The target is a bacterial glutathione S-transferase, from an enzyme family known for attaching glutathione to reactive compounds.

Target sequence: MHKLTLTYFDFPGGRGEASRLALHIAGVDWTDNRVKRDDWTALKPTTPFGGLPTLEVQGQGVLSQSNAILSYIGRQYGLMPFDPFEAARHVAVMNAVEELRAQANATGRKDEEKKRAAREAFAAGYFARWTGHLTRQIRGPFIGGDELSVADLKVYVAMHSYREGVYDHIPANVLDPFPAIASLMQDVEVYPGVAEWRG

The site combines helix ends and loops, mainly His24 to Trp30, Gln76 to Phe82, Asp146 to Leu148, and Tyr191 to Glu196. The binder is a 120-residue nanobody, and both chains are numbered sequentially, not by an antibody scheme.

Starting nanobody: QVQLQESGGGLVQAGGSLRLSCAASGSTSDINYMGWYRQAPGKEREFVAGIFRRGRTSYADSVKGRFTISRDNDTVYLQMNSLKPEDTAVYYCAALVLDIRRGGGPKPYWGQGTQVTVSS

Modelled complex:
Amino acid sequence: MHKLTLTYFDFPGGRGEASRLALHIAGVDWTDNRVKRDDWTALKPTTPFGGLPTLEVQGQGVLSQSNAILSYIGRQYGLMPFDPFEAARHVAVMNAVEELRAQANATGRKDEEKKRAAREAFAAGYFARWTGHLTRQIRGPFIGGDELSVADLKVYVAMHSYREGVYDHIPANVLDPFPAIASLMQDVEVYPGVAEWRG
Amino acid sequence: QVQLQESGGGLVQAGGSLRLSCAASGSTSDINYMGWYRQAPGKEREFVAGIFRRGRTSYADSVKGRFTISRDNDTVYLQMNSLKPEDTAVYYCAALVLDIRRGGGPKPYWGQGTQVTVSS
């Protein structure tokens, strides 16, 4: 059994949370290493690509890039389809989540008046189209069918942030027009161990 | 390969107590997590309390301080004190088991549920 250390900032959500959740429900021996923002400047040069999260795998080294970390966890602990094409389809979903995050974050790098306009346009445009695309990828109840994967966890964490109102000027009910997403989130939420982690 | 049997449900007046039990049988050696969930009529199933193999526990905010989860081998218990009418629901036991032999991920198992009714 490999010793695992996941390093990320000390807040719920973000690009490290799906990996925390995946390790948690897999029941493996791992360390949740949470770093403060003040300590990040000194840590940054030690990371493979200058960013977090990272996953240290004892005896093998340090992985970076949240989707690479998720893919490793998924393959190692059975939270990823075995079939290569289906696994790639799940990776595509995880990449789409990262693109959504980048688009949402770009709206926040403006003065308050422009931020509001950009976020309202994002919610009505890009977000709605992206969510429509995601809906077509869900075979039900999860993305790949009956079995939960790391892609479901990544979608869940990302969509949960919208329901919590993390983005100013994007309403917490922005997902209401997309019942398939609500169903996916509920199925992930009641998957044993998941709600316990967020609590 | 795992069966879960809940017991201990019933009718109780508000302010009363109940103790739920969930016995796991079958291939139980790889159970990582056992937990309690509940579903009231017309509502979605929600988390109540959980316990991991290493003893870590967690509780939904709505039951903190009133409910206590514990585990003795393959049996998990939920002590429910200071019961309220809003605790009325079917309570389900759940378990997560690692499927090591097939290289698969955690597999969830659910019990049949036990009714808890709290009268005002």

No experimental affinity data underlie this account; structures and binding outcomes alike are predictions. Each candidate carries substitutions in the nanobody and is compared with the reference, the best design up to that point.

The first candidate, N32Y/P108M, is predicted to diminish binding. In CDR1, Asn32 only grazes target Ala26 and Gly27, while Pro108 in CDR3 rests against target Tyr191 and Pro192. The larger side chains may fit poorly, but without a reliable pose the cause stays open.

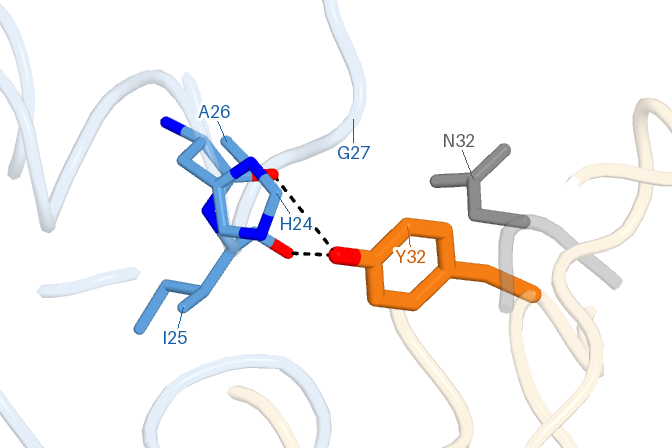
N32Y near target His24 to Gly27, with the old side chain gray, the new one orange and target residues blue. Here and below, any dashes link polar atoms that lie close in one sampled model; the text follows the consensus of the predictions, so the two can differ.

S58F/P108G is predicted to be deleterious, and its placement is uncertain. Ser58 in CDR2 hydrogen-bonds to the backbone of target Glu196, which a phenylalanine side chain cannot do. Glycine also removes the Pro108 ring from its packing site, so either change could matter.

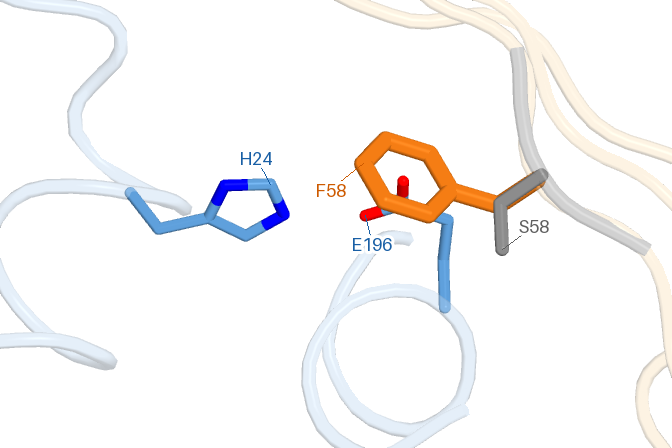
S58F near target His24 and Glu196, with the candidate laid onto the reference pose.

F52Y/S58K is predicted to boost binding. Tyr52 in CDR2 retains phenylalanine's packing against target His24 and Glu196 and adds hydrogen bonds to both. Lys58 gives up serine's hydrogen bond but still lies against Glu196, whose charge may suit it. Nanobody Leu96 also reaches target Ile25. The substitutions cannot be credited separately, and both enter the reference.

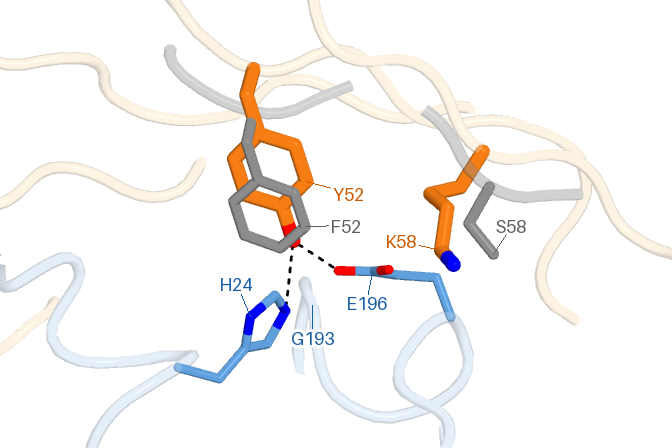
F52Y/S58K with target His24, Gly193 and Glu196.

D99S, in CDR3, is predicted to be beneficial and is carried forward. Neither aspartate nor serine holds a steady target contact here, so contacts do not explain the gain. Removing a negative charge might alter the loop's conformation or electrostatics.

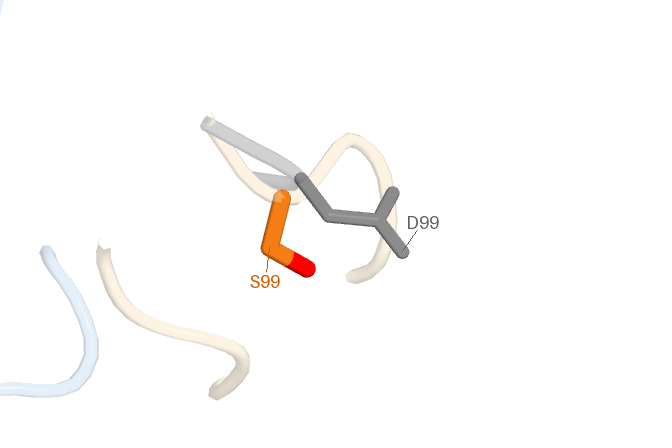
D99S, with no target residue close enough to draw.

For N32P/G104L, the prediction is sharply diminished binding. Asn32 skims target Gly27, and Gly104 in CDR3 skims target Tyr77 and Gly78. Little contact is at stake, but both replacements restrict backbone freedom, which may explain why no dependable pose emerges.

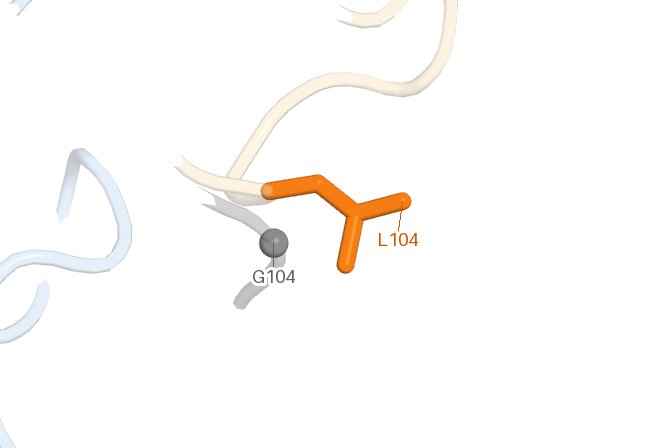
G104L, with no target residue within drawing range.

R54N/P106A is predicted to boost binding, and the nanobody shifts on the target. Arg54 in CDR2, initially salt-bridged to target Asp29, has no steady contact in the reference. The shorter Asn54 hydrogen-bonds to Asp29 and to the backbone of target Gly27 and Val28. In CDR3, Pro106 packs against target Leu79; Ala106 instead packs against target Tyr191, keeps the backbone hydrogen bond to it, and adds one to the backbone of target Leu148. Alanine has the backbone NH that proline lacks, which may permit this pairing.

Nanobody Asn32 gains hydrogen bonds to the backbone of target Ile25 and Ala26, while framework Glu44 and Arg45 leave target Gln186. The pair joins the reference, with neither contribution isolated.

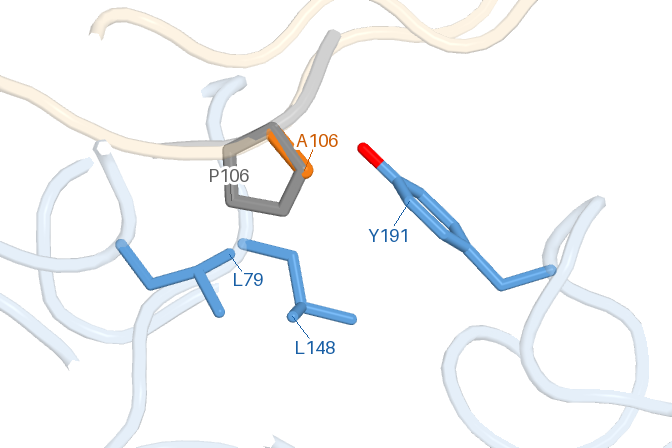
P106A with target Leu79, Leu148 and Tyr191, the old binder laid onto the new pose.

R101S/G105H, both in CDR3, is predicted to be deleterious. Ser101 loses arginine's faint contact with target Phe82. Gly105 hydrogen-bonds through its backbone to target Glu147, and His105 both bonds to and packs against that residue. However, the backbone bond between nanobody Ser99 and target Gly78 disappears, as does that from nanobody Asn32 to target Ile25, suggesting disturbed loops.

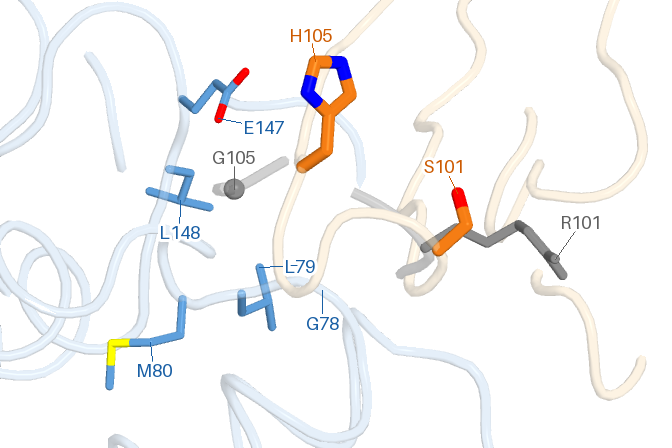
R101S/G105H with target Gly78, Leu79, Met80, Glu147 and Leu148.

L96W/A106G is predicted to diminish binding greatly, and no trustworthy pose results. Leu96 in CDR3 and Ala106 both pack against target Tyr191. Tryptophan may crowd that spot, while glycine removes a methyl group and may loosen the loop.

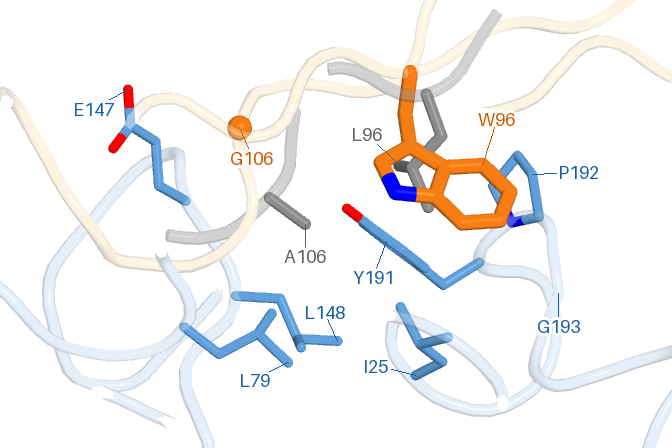
L96W/A106G with target residues including Ile25, Leu148, Tyr191 and Pro192.

The candidate Y33E/L96Y is predicted to be strongly deleterious. Tyr33 in CDR1 covers target Pro192 and Gly193 and hydrogen-bonds to target Glu196. Glutamate would trade that ring for a negative charge near another, and Tyr96 again adds bulk by target Tyr191. With the pose uncertain, both explanations are tentative.

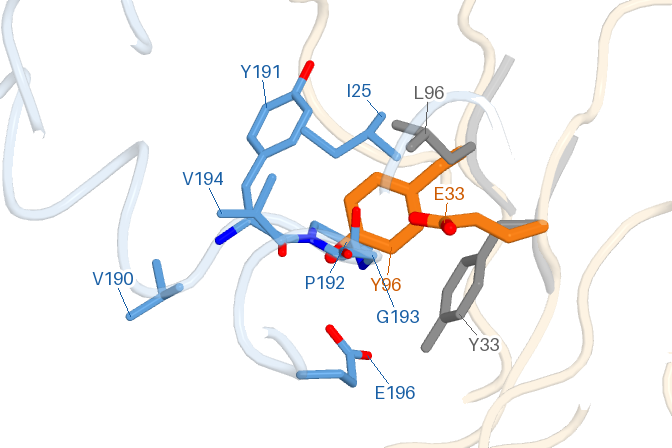
Y33E/L96Y laid onto the reference pose, near target Ile25 and Val190 to Gly193, Val194 and Glu196.

With K58L/L98I, binding is predicted to diminish markedly. Lys58 now lies against target His24, whereas Leu58 contacts target Glu196 with no complementary charge. In CDR3, Leu98 packs against target Ala26 and Leu79; Ile98 keeps Leu79 but exchanges Ala26 for Gly78. Backbone bonds from nanobody Ser99 to Gly78 and from Asn54 to target Val28 vanish. Lost charge or altered branching could be responsible.

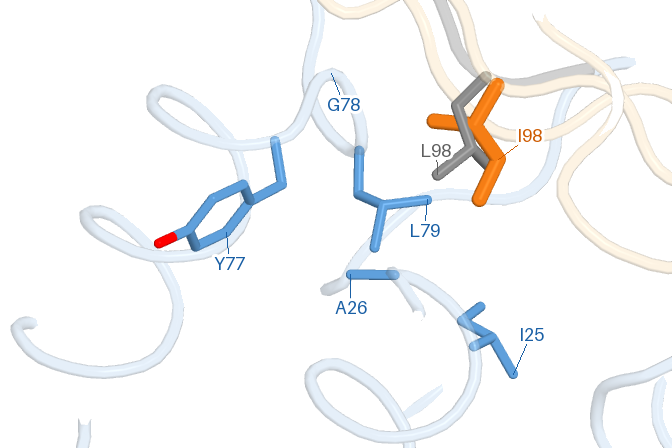
L98I with target Ile25, Ala26, Tyr77, Gly78 and Leu79.

P108N is predicted to be neutral, and the reference is unchanged. Asparagine preserves the packing against target Tyr191 and Pro192 and adds a backbone hydrogen bond to Tyr191. Elsewhere, new packing comes with lost hydrogen bonds, perhaps balancing out. Proline therefore appears dispensable here.

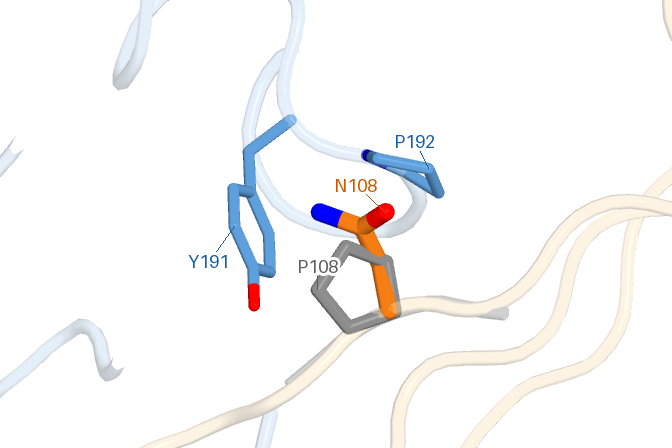
P108N beside target Tyr191 and Pro192.

L98V/G105H is predicted to be highly deleterious, with no credible placement. Valine may be too short to span target Ala26 and Leu79 as Leu98 does, while histidine adds bulk where Gly105 meets target Glu147.

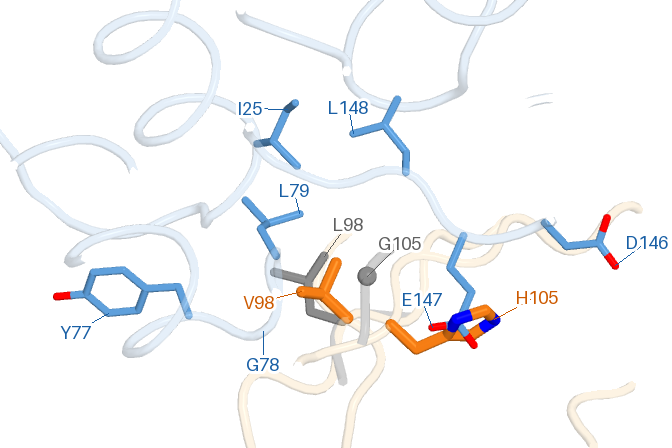
L98V/G105H laid onto the reference pose, near target Ile25, Tyr77 to Leu79 and Asp146 to Leu148.

A steep fall in binding is predicted for Y33K/G104S. Lysine could complement target Glu196 but sacrifices the Tyr33 ring over target Pro192. Gly104 now pairs with the backbone of target Met80, possibly in a conformation serine disfavors. The pose is too uncertain to distinguish these effects.

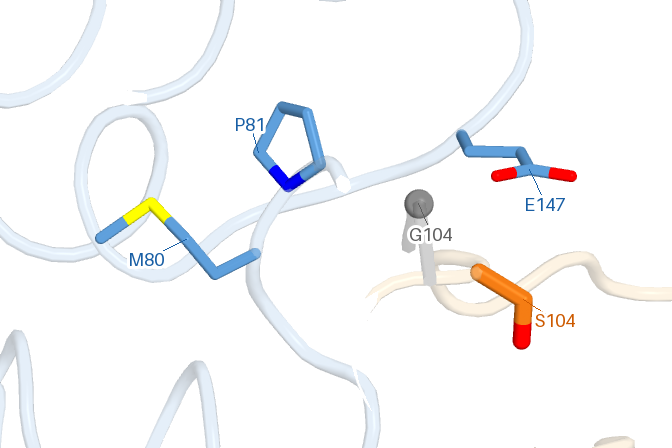
G104S near target Met80, Pro81 and Glu147.

G105H alone is predicted to diminish binding. Histidine keeps glycine's backbone bond to target Glu147, adds hydrogen bonds to Glu147 and the Leu148 backbone, and packs along target Gly78 to Pro81. Yet nanobody Ser99 and Asn32 again lose their bonds to target Gly78 and Ile25, so the local gains seem to cost fit elsewhere. The drop is smaller than for L98V/G105H, suggesting that valine adds a penalty there.

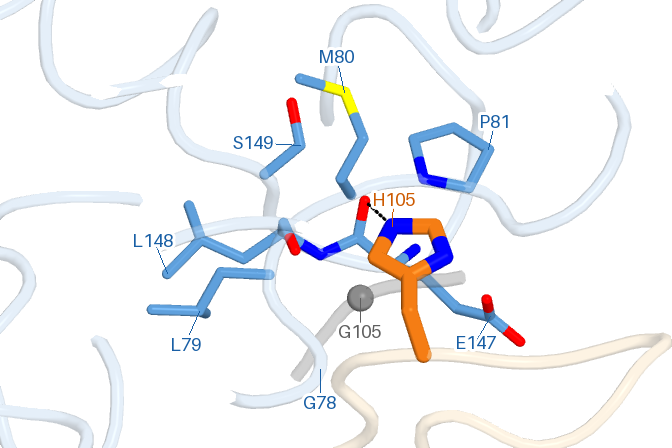
G105H with target Gly78 to Pro81 and Glu147 to Ser149.

R56W/G104S is predicted to be severely deleterious and yields no reliable pose. Arg56 in CDR2 hydrogen-bonds to target His24, including its backbone, an arrangement tryptophan is unlikely to copy. Serine may again disturb the pairing with target Met80, but it is never tested alone.

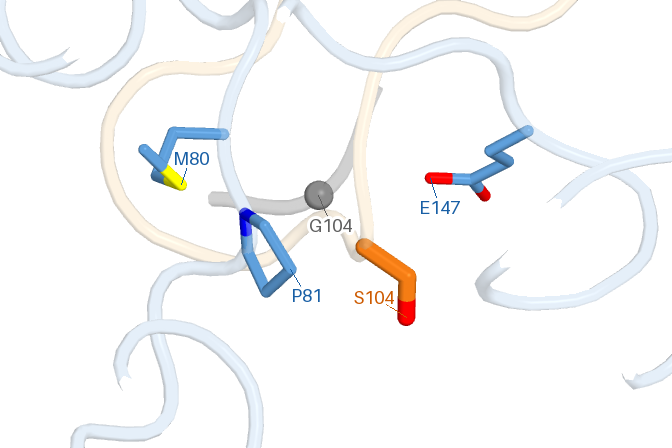
G104S beside target Met80, Pro81 and Glu147.

Y52F/A106G is predicted to diminish binding substantially. Phenylalanine lacks the hydroxyl that lets Tyr52 bond to target His24 and the Gly193 backbone, and glycine removes the Ala106 methyl from target Tyr191. Both losses are plausible causes, though no convincing pose is available to check them.

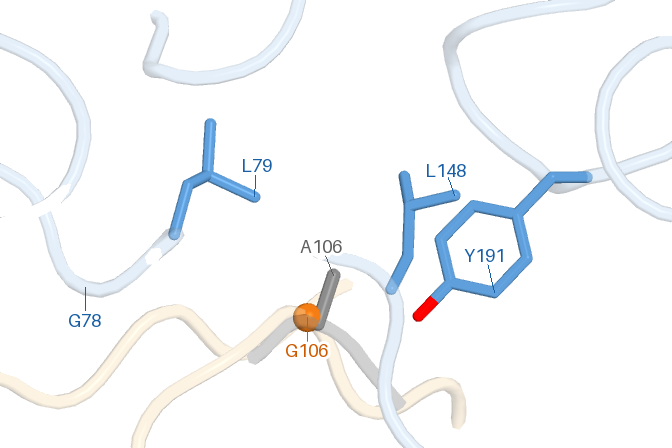
A106G with target Gly78, Leu79, Leu148 and Tyr191.

By itself, R101S is predicted to be deleterious. Arg101 only brushes target Phe82, and serine makes no steady contact. Nanobody Asn32, Asn54 and Ser99 lose hydrogen bonds to the backbone of target Ile25, Gly27 and Gly78, respectively, so arginine may support the pose indirectly.

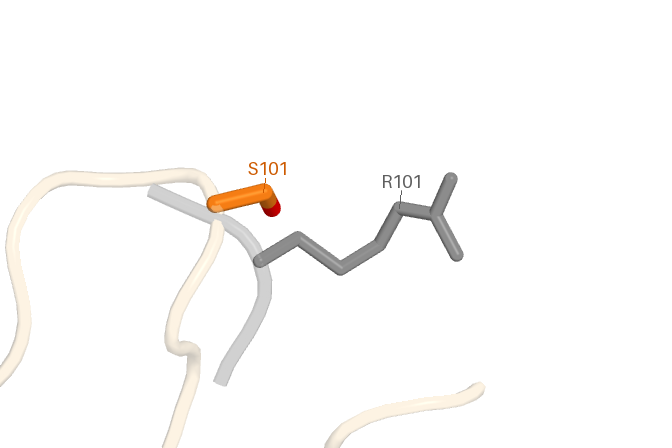
R101S, with no target residue near enough to show.

Y52F/R102Y is predicted to diminish binding heavily, leaving the placement unresolved. It removes both the Tyr52 hydroxyl and the salt bridge between Arg102 in CDR3 and target Glu147. Either polar link could be important.

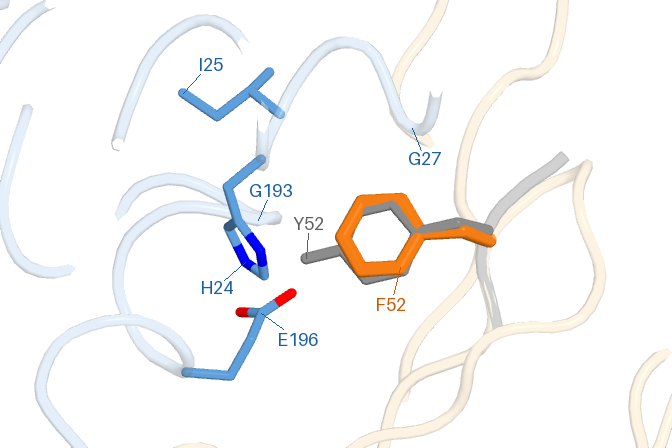
Y52F with target His24, Ile25, Gly27, Gly193 and Glu196.

The best design overall carries F52Y/R54N/S58K/D99S/P106A. It is predicted to bind far better than the starting nanobody, with moderate confidence in the modelled interface.

Final nanobody: QVQLQESGGGLVQAGGSLRLSCAASGSTSDINYMGWYRQAPGKEREFVAGIYRNGRTKYADSVKGRFTISRDNDTVYLQMNSLKPEDTAVYYCAALVLSIRRGGGAKPYWGQGTQVTVSS

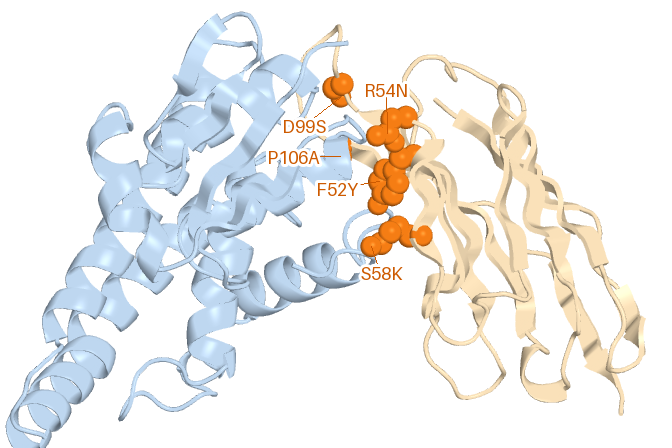
The final complex, with the target pale blue, the binder pale orange and side chains that differ from the start as orange spheres.

For this target, the predictions favor hydrogen-bonding side chains along its His24 to Asp29 stretch, supplied by nanobody Asn32, Tyr52, Asn54 and Arg56, with Lys58 alongside. Its Tyr191 and Pro192 are best covered by nanobody Tyr33, Leu96, Ala106, proline or asparagine at 108, and framework Tyr37 and Trp110. In CDR3, the favored pattern is Leu98 against target Ala26 and Leu79, serine over aspartate at 99, arginines at 101 and 102, and small residues at 104 to 106 whose backbone bonds to target Met80, Glu147 and Leu148.

The clearest things to avoid are histidine at nanobody position 105 and serine at 101, each predicted to be deleterious alone. Paired substitutions also argue, less directly, against aromatics at 96, β-branching at 98, charge at 33, phenylalanine at 52, glycine at 106 and replacing Gly104. Extra local contacts appear unhelpful when they cost backbone hydrogen bonds elsewhere.